Antibody Fv variants against an antitoxin domain protein

The target is an antitoxin Xre/MbcA/ParS-like toxin-binding domain-containing protein from Pseudomonadota. The site lies mostly in its N-terminal half, where helices and loops mix charged and hydrophobic side chains.

Target sequence: MTKKSELELRIDELQILAIETFGTKTMADAWLHKENFALGATPISMAESESSLEEVKKVLSAISYGGVV

Starting Fv: VH: EVQLVQSGAEVKKPGESLKISCKGSGYISTADWIGWVRQMPGKGLEWMGIIAPNRGRTRYSPSFQGQVTISADKSITTAYLQWSSLKASDTAMYYCARFPEVQPSPDSGLWGQGTLVTVSS VL: DIVMTQTPLSSPVTLGQPASISCRSSQSLPEVFGKIYLSWLQQRPGQPPRLLIYEASNRASGVPDRFSGSGAGTDFTLKISRVEAEDVGVYYCMQLDQYPYTFGGGTKVEIK

Numbering is sequential along each chain, not an antibody scheme. The structures, and every verdict on whether an edit strengthens, weakens or maintains binding, are computed rather than measured. Each candidate is built on and compared with the template, meaning the best design so far.

1. Heavy-chain T30I, in CDR-H1, leaves predicted affinity about the same. A small hydroxyl side chain becomes a hydrophobic one, but neither version docks reliably, so there are no contacts to interpret. The starting Fv remains the template.

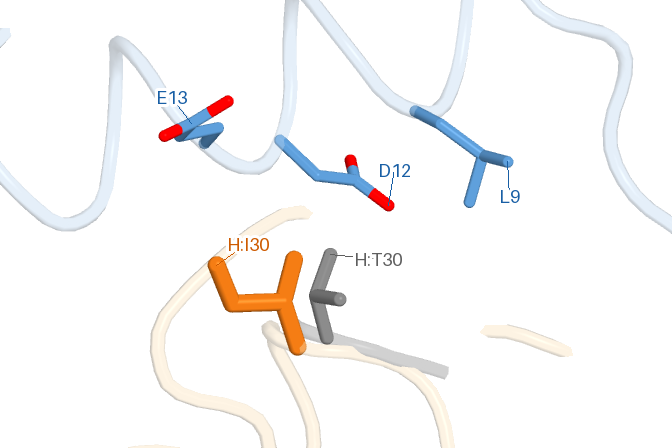
Heavy-chain T30I, with the old side chain gray, the new one orange and target L9, D12 and E13 blue. These views use one predicted model apiece and draw its polar contacts as dashes; the text goes by what most predictions agree on, which may be fewer bonds.

2. Heavy-chain E101A, in CDR-H3, is predicted to be tolerated, with no gain. Removing the negative charge leaves the placement of the Fv just as uncertain, and the edit is not kept.

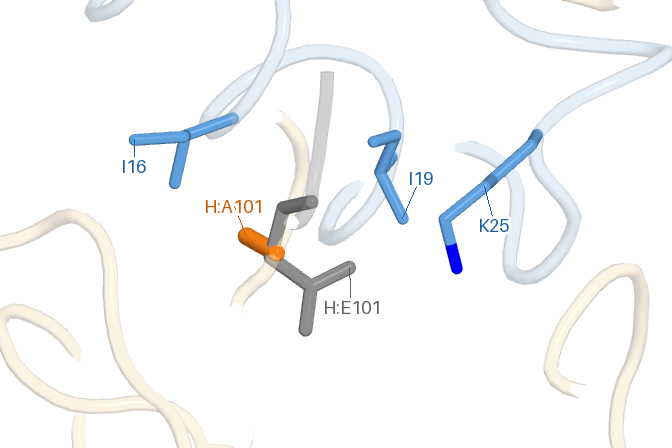
Heavy-chain E101A with target I16, I19 and K25.

3. With heavy-chain R57Y in CDR-H2 and light-chain Y37E in CDR-L1, computed binding goes down. The pair removes a positive charge and adds a negative one. There is still no trustworthy complex to explain the loss, and neither edit can be blamed alone.

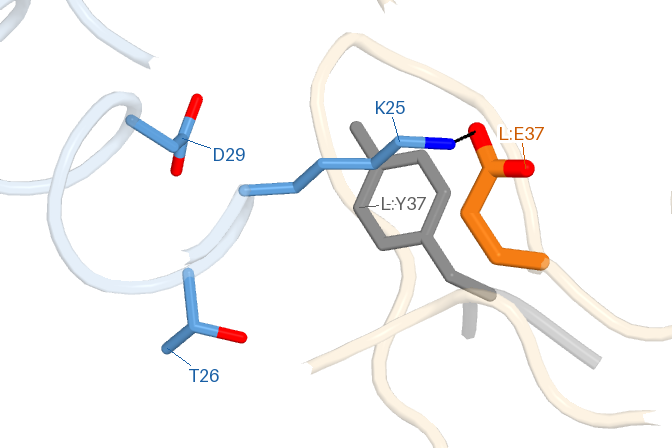
Light-chain Y37E with target K25, T26 and D29.

4. Light-chain L96D and Y99F come together in CDR-L3, and predicted affinity increases greatly. The Fv now takes a defined position, with light-chain D96 forming a salt bridge and a backbone hydrogen bond to target K25. Light-chain F99 makes no consistent target contact. The new charge pair is a plausible anchor, though the edits are never tested separately. Both enter the template.

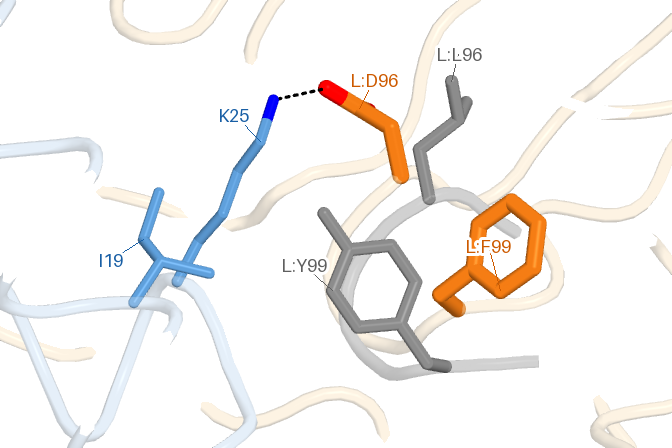
Light-chain L96D and Y99F with target I19 and K25.

5. Heavy-chain P100R, in CDR-H3, is predicted to be damaging. The proline only grazes target K25, whereas the arginine brings a positive charge near target K4. Some contacts form elsewhere, but the salt bridge from heavy-chain D32 to that lysine disappears. Repulsion may be responsible, as may losing proline's restraint on the loop.

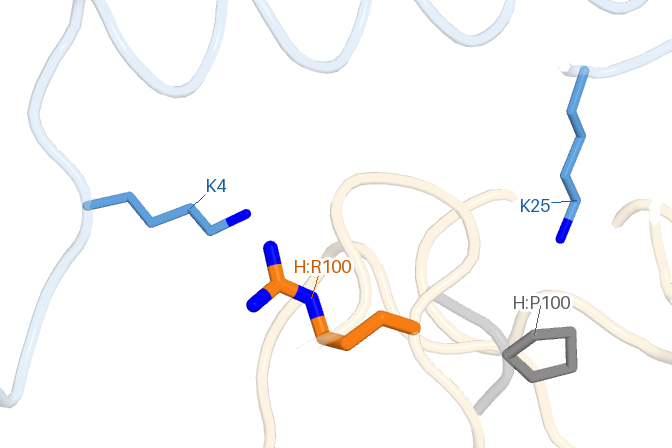
Heavy-chain P100R with target K4 and K25.

6. With light-chain D97E, in CDR-L3, computed binding goes up. The aspartate already hydrogen-bonds to target T26 and the backbone of K25. Glutamate stays bonded to both residues and also lies against target T24, hydrogen-bonding to it. The reach of an extra methylene seems to suit this turn, even though light-chain D96 loses its backbone hydrogen bond to target K25. The edit is carried forward.

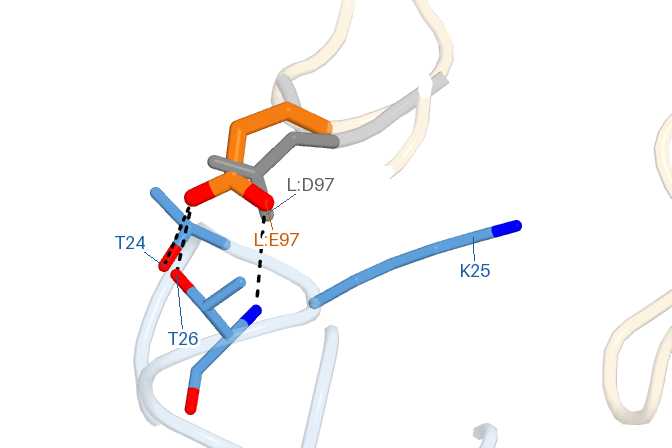
Light-chain D97E with target T24, K25 and T26.

7. Light-chain Y37H, in CDR-L1, decreases predicted affinity. The tyrosine lies across target K25, T26 and D29 and hydrogen-bonds to D29, while histidine engages only K25. The Fv shifts, and heavy-chain contacts with target K3 and K4 are lost. The smaller ring probably cannot span the same stretch.

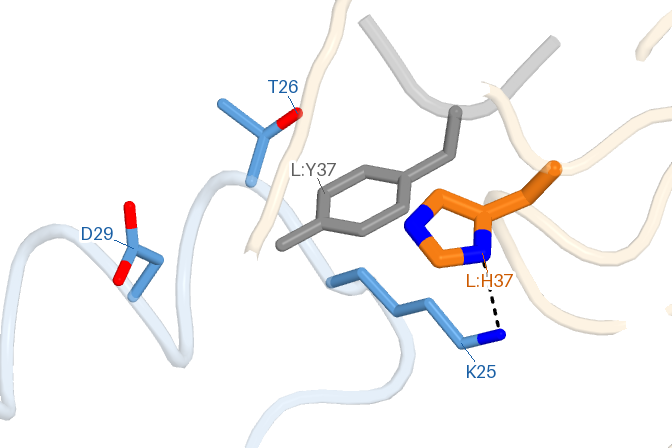
Light-chain Y37H with target K25, T26 and D29.

8. Heavy-chain R57K in CDR-H2 and D107I in CDR-H3 are together predicted to be very damaging. The arginine rests against target E20 in a salt bridge, but the lysine hardly reaches it. Heavy-chain position 107 only brushes target M1 with either side chain, and heavy-chain R98 now sits near the like charge of target K4. Poorer electrostatics could explain the drop, but each edit's share is unknown.

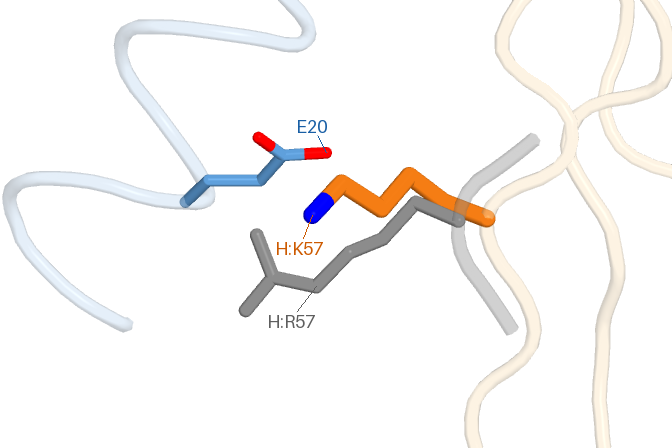
Heavy-chain R57K with target E20.

9. Heavy-chain W33F in CDR-H1 is paired with heavy-chain Q103T in CDR-H3, and computed binding goes down sharply. Tryptophan covers target I16, I19 and K25, whereas phenylalanine just skims I16. At heavy-chain position 103, close contact with target Q15 gives way to a hydrogen bond. Lost hydrophobic coverage looks the likelier cause, although this candidate alone cannot separate the two.

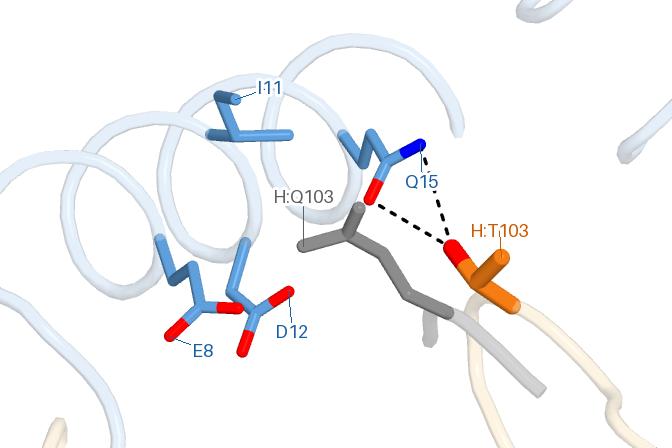
Heavy-chain Q103T with target E8, I11, D12 and Q15.

10. Light-chain Y37N brings a large decrease in predicted affinity. Like histidine, asparagine touches and hydrogen-bonds to target K25 but gives up T26 and D29. The Fv moves again, and new heavy-chain hydrogen bonds to target E20 and S64 do not compensate. This supports the idea that tyrosine's length and terminal hydroxyl help position the Fv.

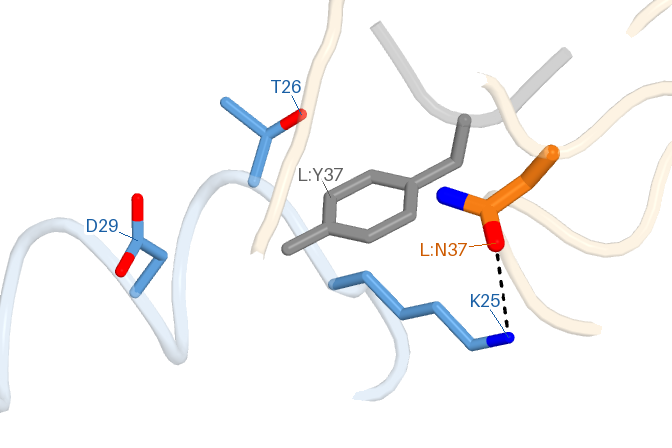
Light-chain Y37N with target K25, T26 and D29.

11. Heavy-chain D32T, in CDR-H1, is predicted to be advantageous. The aspartate forms a salt bridge with target K4 but also sits near the negative target D12. Neutral threonine nestles against target D12 and I16, while heavy-chain Y27 and S29 gain hydrogen bonds to target E8 and D12, respectively. Relieving the repulsion apparently lets the loop settle, outweighing the loss of both the aspartate's salt bridge and the one between heavy-chain R57 and target E20. This candidate becomes the template.

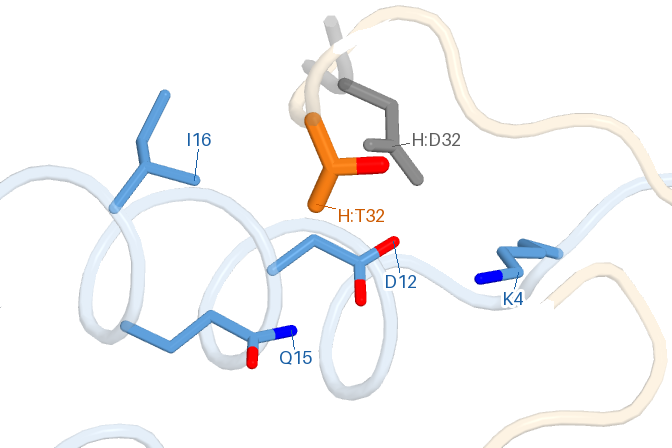
Heavy-chain D32T with target K4, D12, Q15 and I16.

12. With heavy-chain A31K, also in CDR-H1, computed binding goes down steeply. Alanine fits against target L9 and E13. Lysine trades that fit for a salt bridge with E13, and the loop's hydrogen bonds to target E8 and D12 vanish. The long side chain probably disturbs a close-fitting loop, at a cost the charge pair cannot repay.

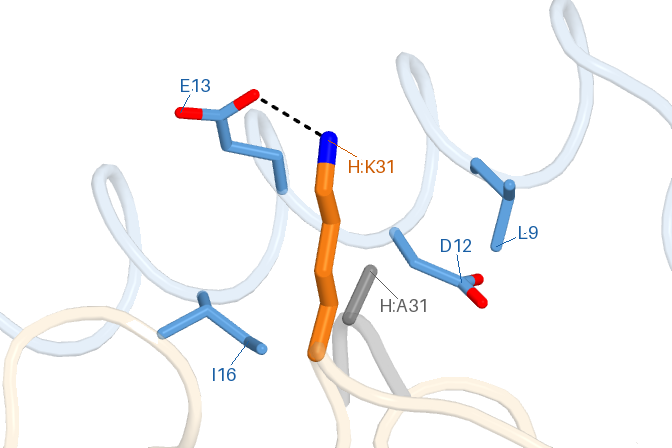
Heavy-chain A31K with target L9, D12, E13 and I16.

13. Light-chain K35N and Y37R, both in CDR-L1, greatly decrease predicted affinity. Target D29 loses its salt bridge with the lysine and its hydrogen bond with the tyrosine. The asparagine finds no lasting partner, the arginine puts positive charge beside target K25, and the Fv shifts. Either edit, or both, could account for the loss.

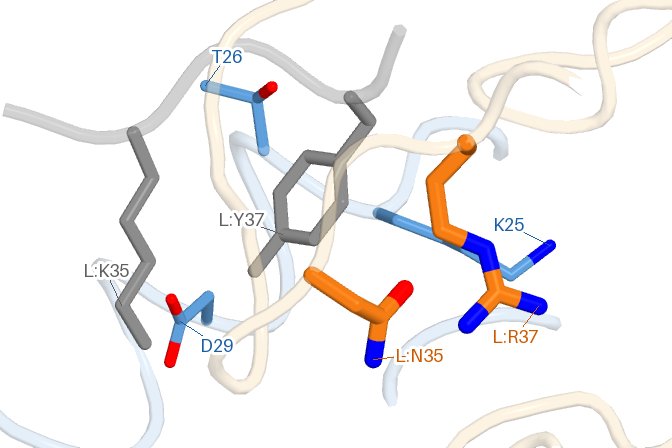
Light-chain K35N and Y37R with target K25, T26 and D29.

14. Light-chain K35R is predicted to be tolerated. Arginine keeps the salt bridge to target D29, suggesting that either long, positive side chain serves here. Heavy-chain R57 also regains its salt bridge with target E20, but there is no clear net benefit and the template keeps lysine.

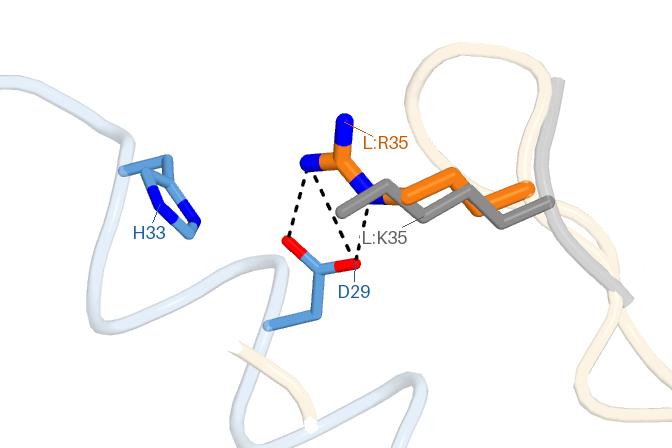
Light-chain K35R with target D29 and H33.

15. Heavy-chain Q103T on its own leaves computed binding essentially level. Threonine retains the contact with target I11 and the backbone hydrogen bond to Q15, while the hydrogen bond to target H33 goes. This points to heavy-chain W33F as the main problem in candidate 9, although the template has changed since then. Glutamine stays.

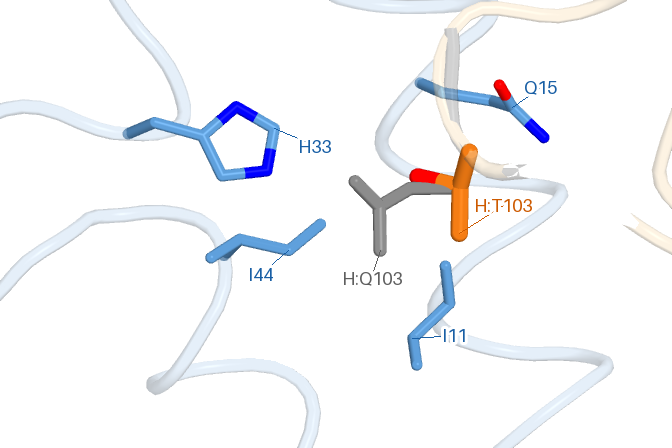
Heavy-chain Q103T with target I11, Q15, H33 and I44.

16. With heavy-chain Y27R, in CDR-H1, predicted affinity holds about steady. Tyrosine lies along target M1, K3 and K4 and hydrogen-bonds to E8. Arginine lies along target T2 and K4 and forms a salt bridge with E8, while heavy-chain S105 loses its hydrogen bond to target K4. It looks like an even trade, and the template is unchanged.

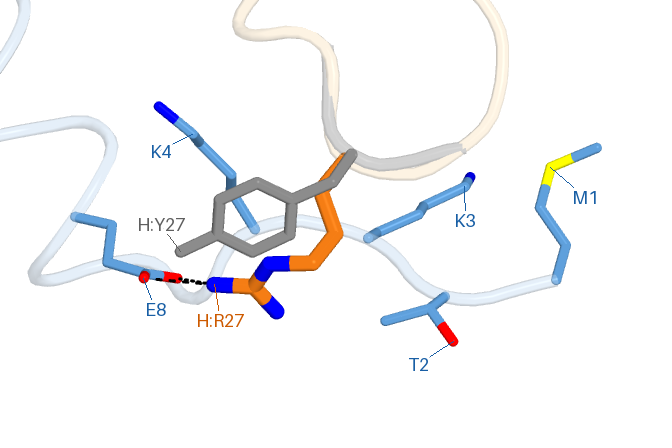
Heavy-chain Y27R with target M1, T2, K3, K4 and E8.

17. Heavy-chain V102W, in CDR-H3, is predicted to be highly damaging. Valine sits among target I19, K25 and D29. Tryptophan extends to target A28 and L32, but heavy-chain positions 102 and 103 lose their backbone hydrogen bonds to target Q15, and CDR-H1 loses its bonds to target E8 and D12. The bulky ring probably displaces the loops despite its broader reach.

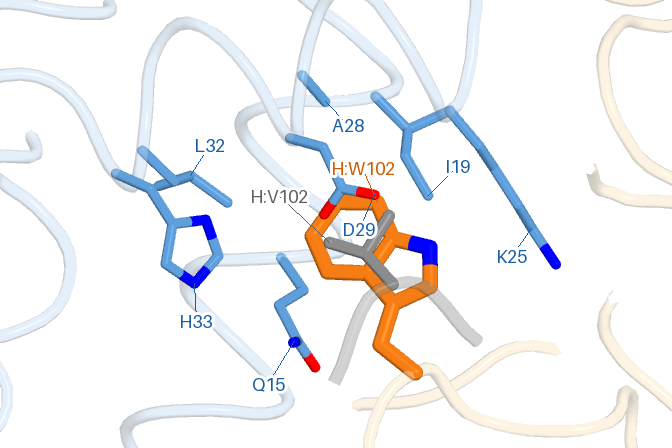
Heavy-chain V102W with target Q15, I19, K25, A28, D29, L32 and H33.

The best design overall is candidate 11, which carries heavy-chain D32T and light-chain L96D, D97E and Y99F. Its predicted binding is far better than that of the starting Fv, and its interface is modelled with confidence.

Final Fv: VH: EVQLVQSGAEVKKPGESLKISCKGSGYISTATWIGWVRQMPGKGLEWMGIIAPNRGRTRYSPSFQGQVTISADKSITTAYLQWSSLKASDTAMYYCARFPEVQPSPDSGLWGQGTLVTVSS VL: DIVMTQTPLSSPVTLGQPASISCRSSQSLPEVFGKIYLSWLQQRPGQPPRLLIYEASNRASGVPDRFSGSGAGTDFTLKISRVEAEDVGVYYCMQDEQFPYTFGGGTKVEIK

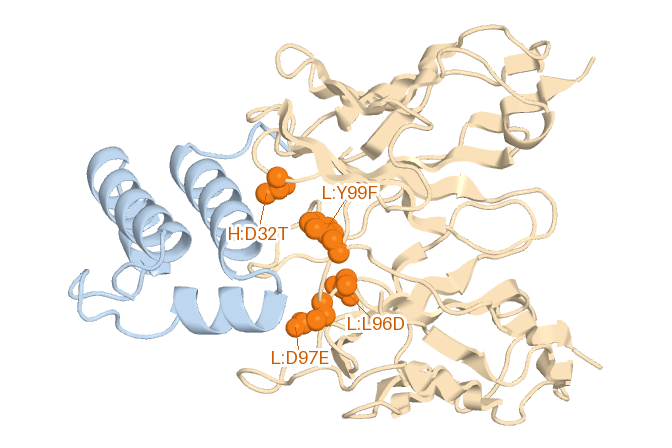
The whole final complex, with the target pale blue, the Fv pale orange and side chains that differ from the start as orange spheres.

On the light chain, the predictions favor acidic residues in CDR-L3: aspartate at 96 to pair with target K25 (introduced together with F99), and glutamate at 97 to reach target T24 and T26. Target D29 is best served by tyrosine at light-chain 37 and lysine or arginine at light-chain 35.

On the heavy chain, they favor a small residue at 31 and neutral threonine at 32 against target D12 and E13, and probably tryptophan at 33 over target I16 and I19. Compact valine at heavy-chain 102 preserves the backbone bonds to target Q15. Heavy-chain 27 and 103 allow more latitude, accepting arginine and threonine, respectively.

The predictions argue against bulk at heavy-chain 31 or 102, arginine at heavy-chain 100, the heavy-chain R57K and D107I pair, and replacing light-chain Y37. More generally, they discourage adding like charges beside target K4, D12 or K25, or gaining a salt bridge at the expense of a loop's fit.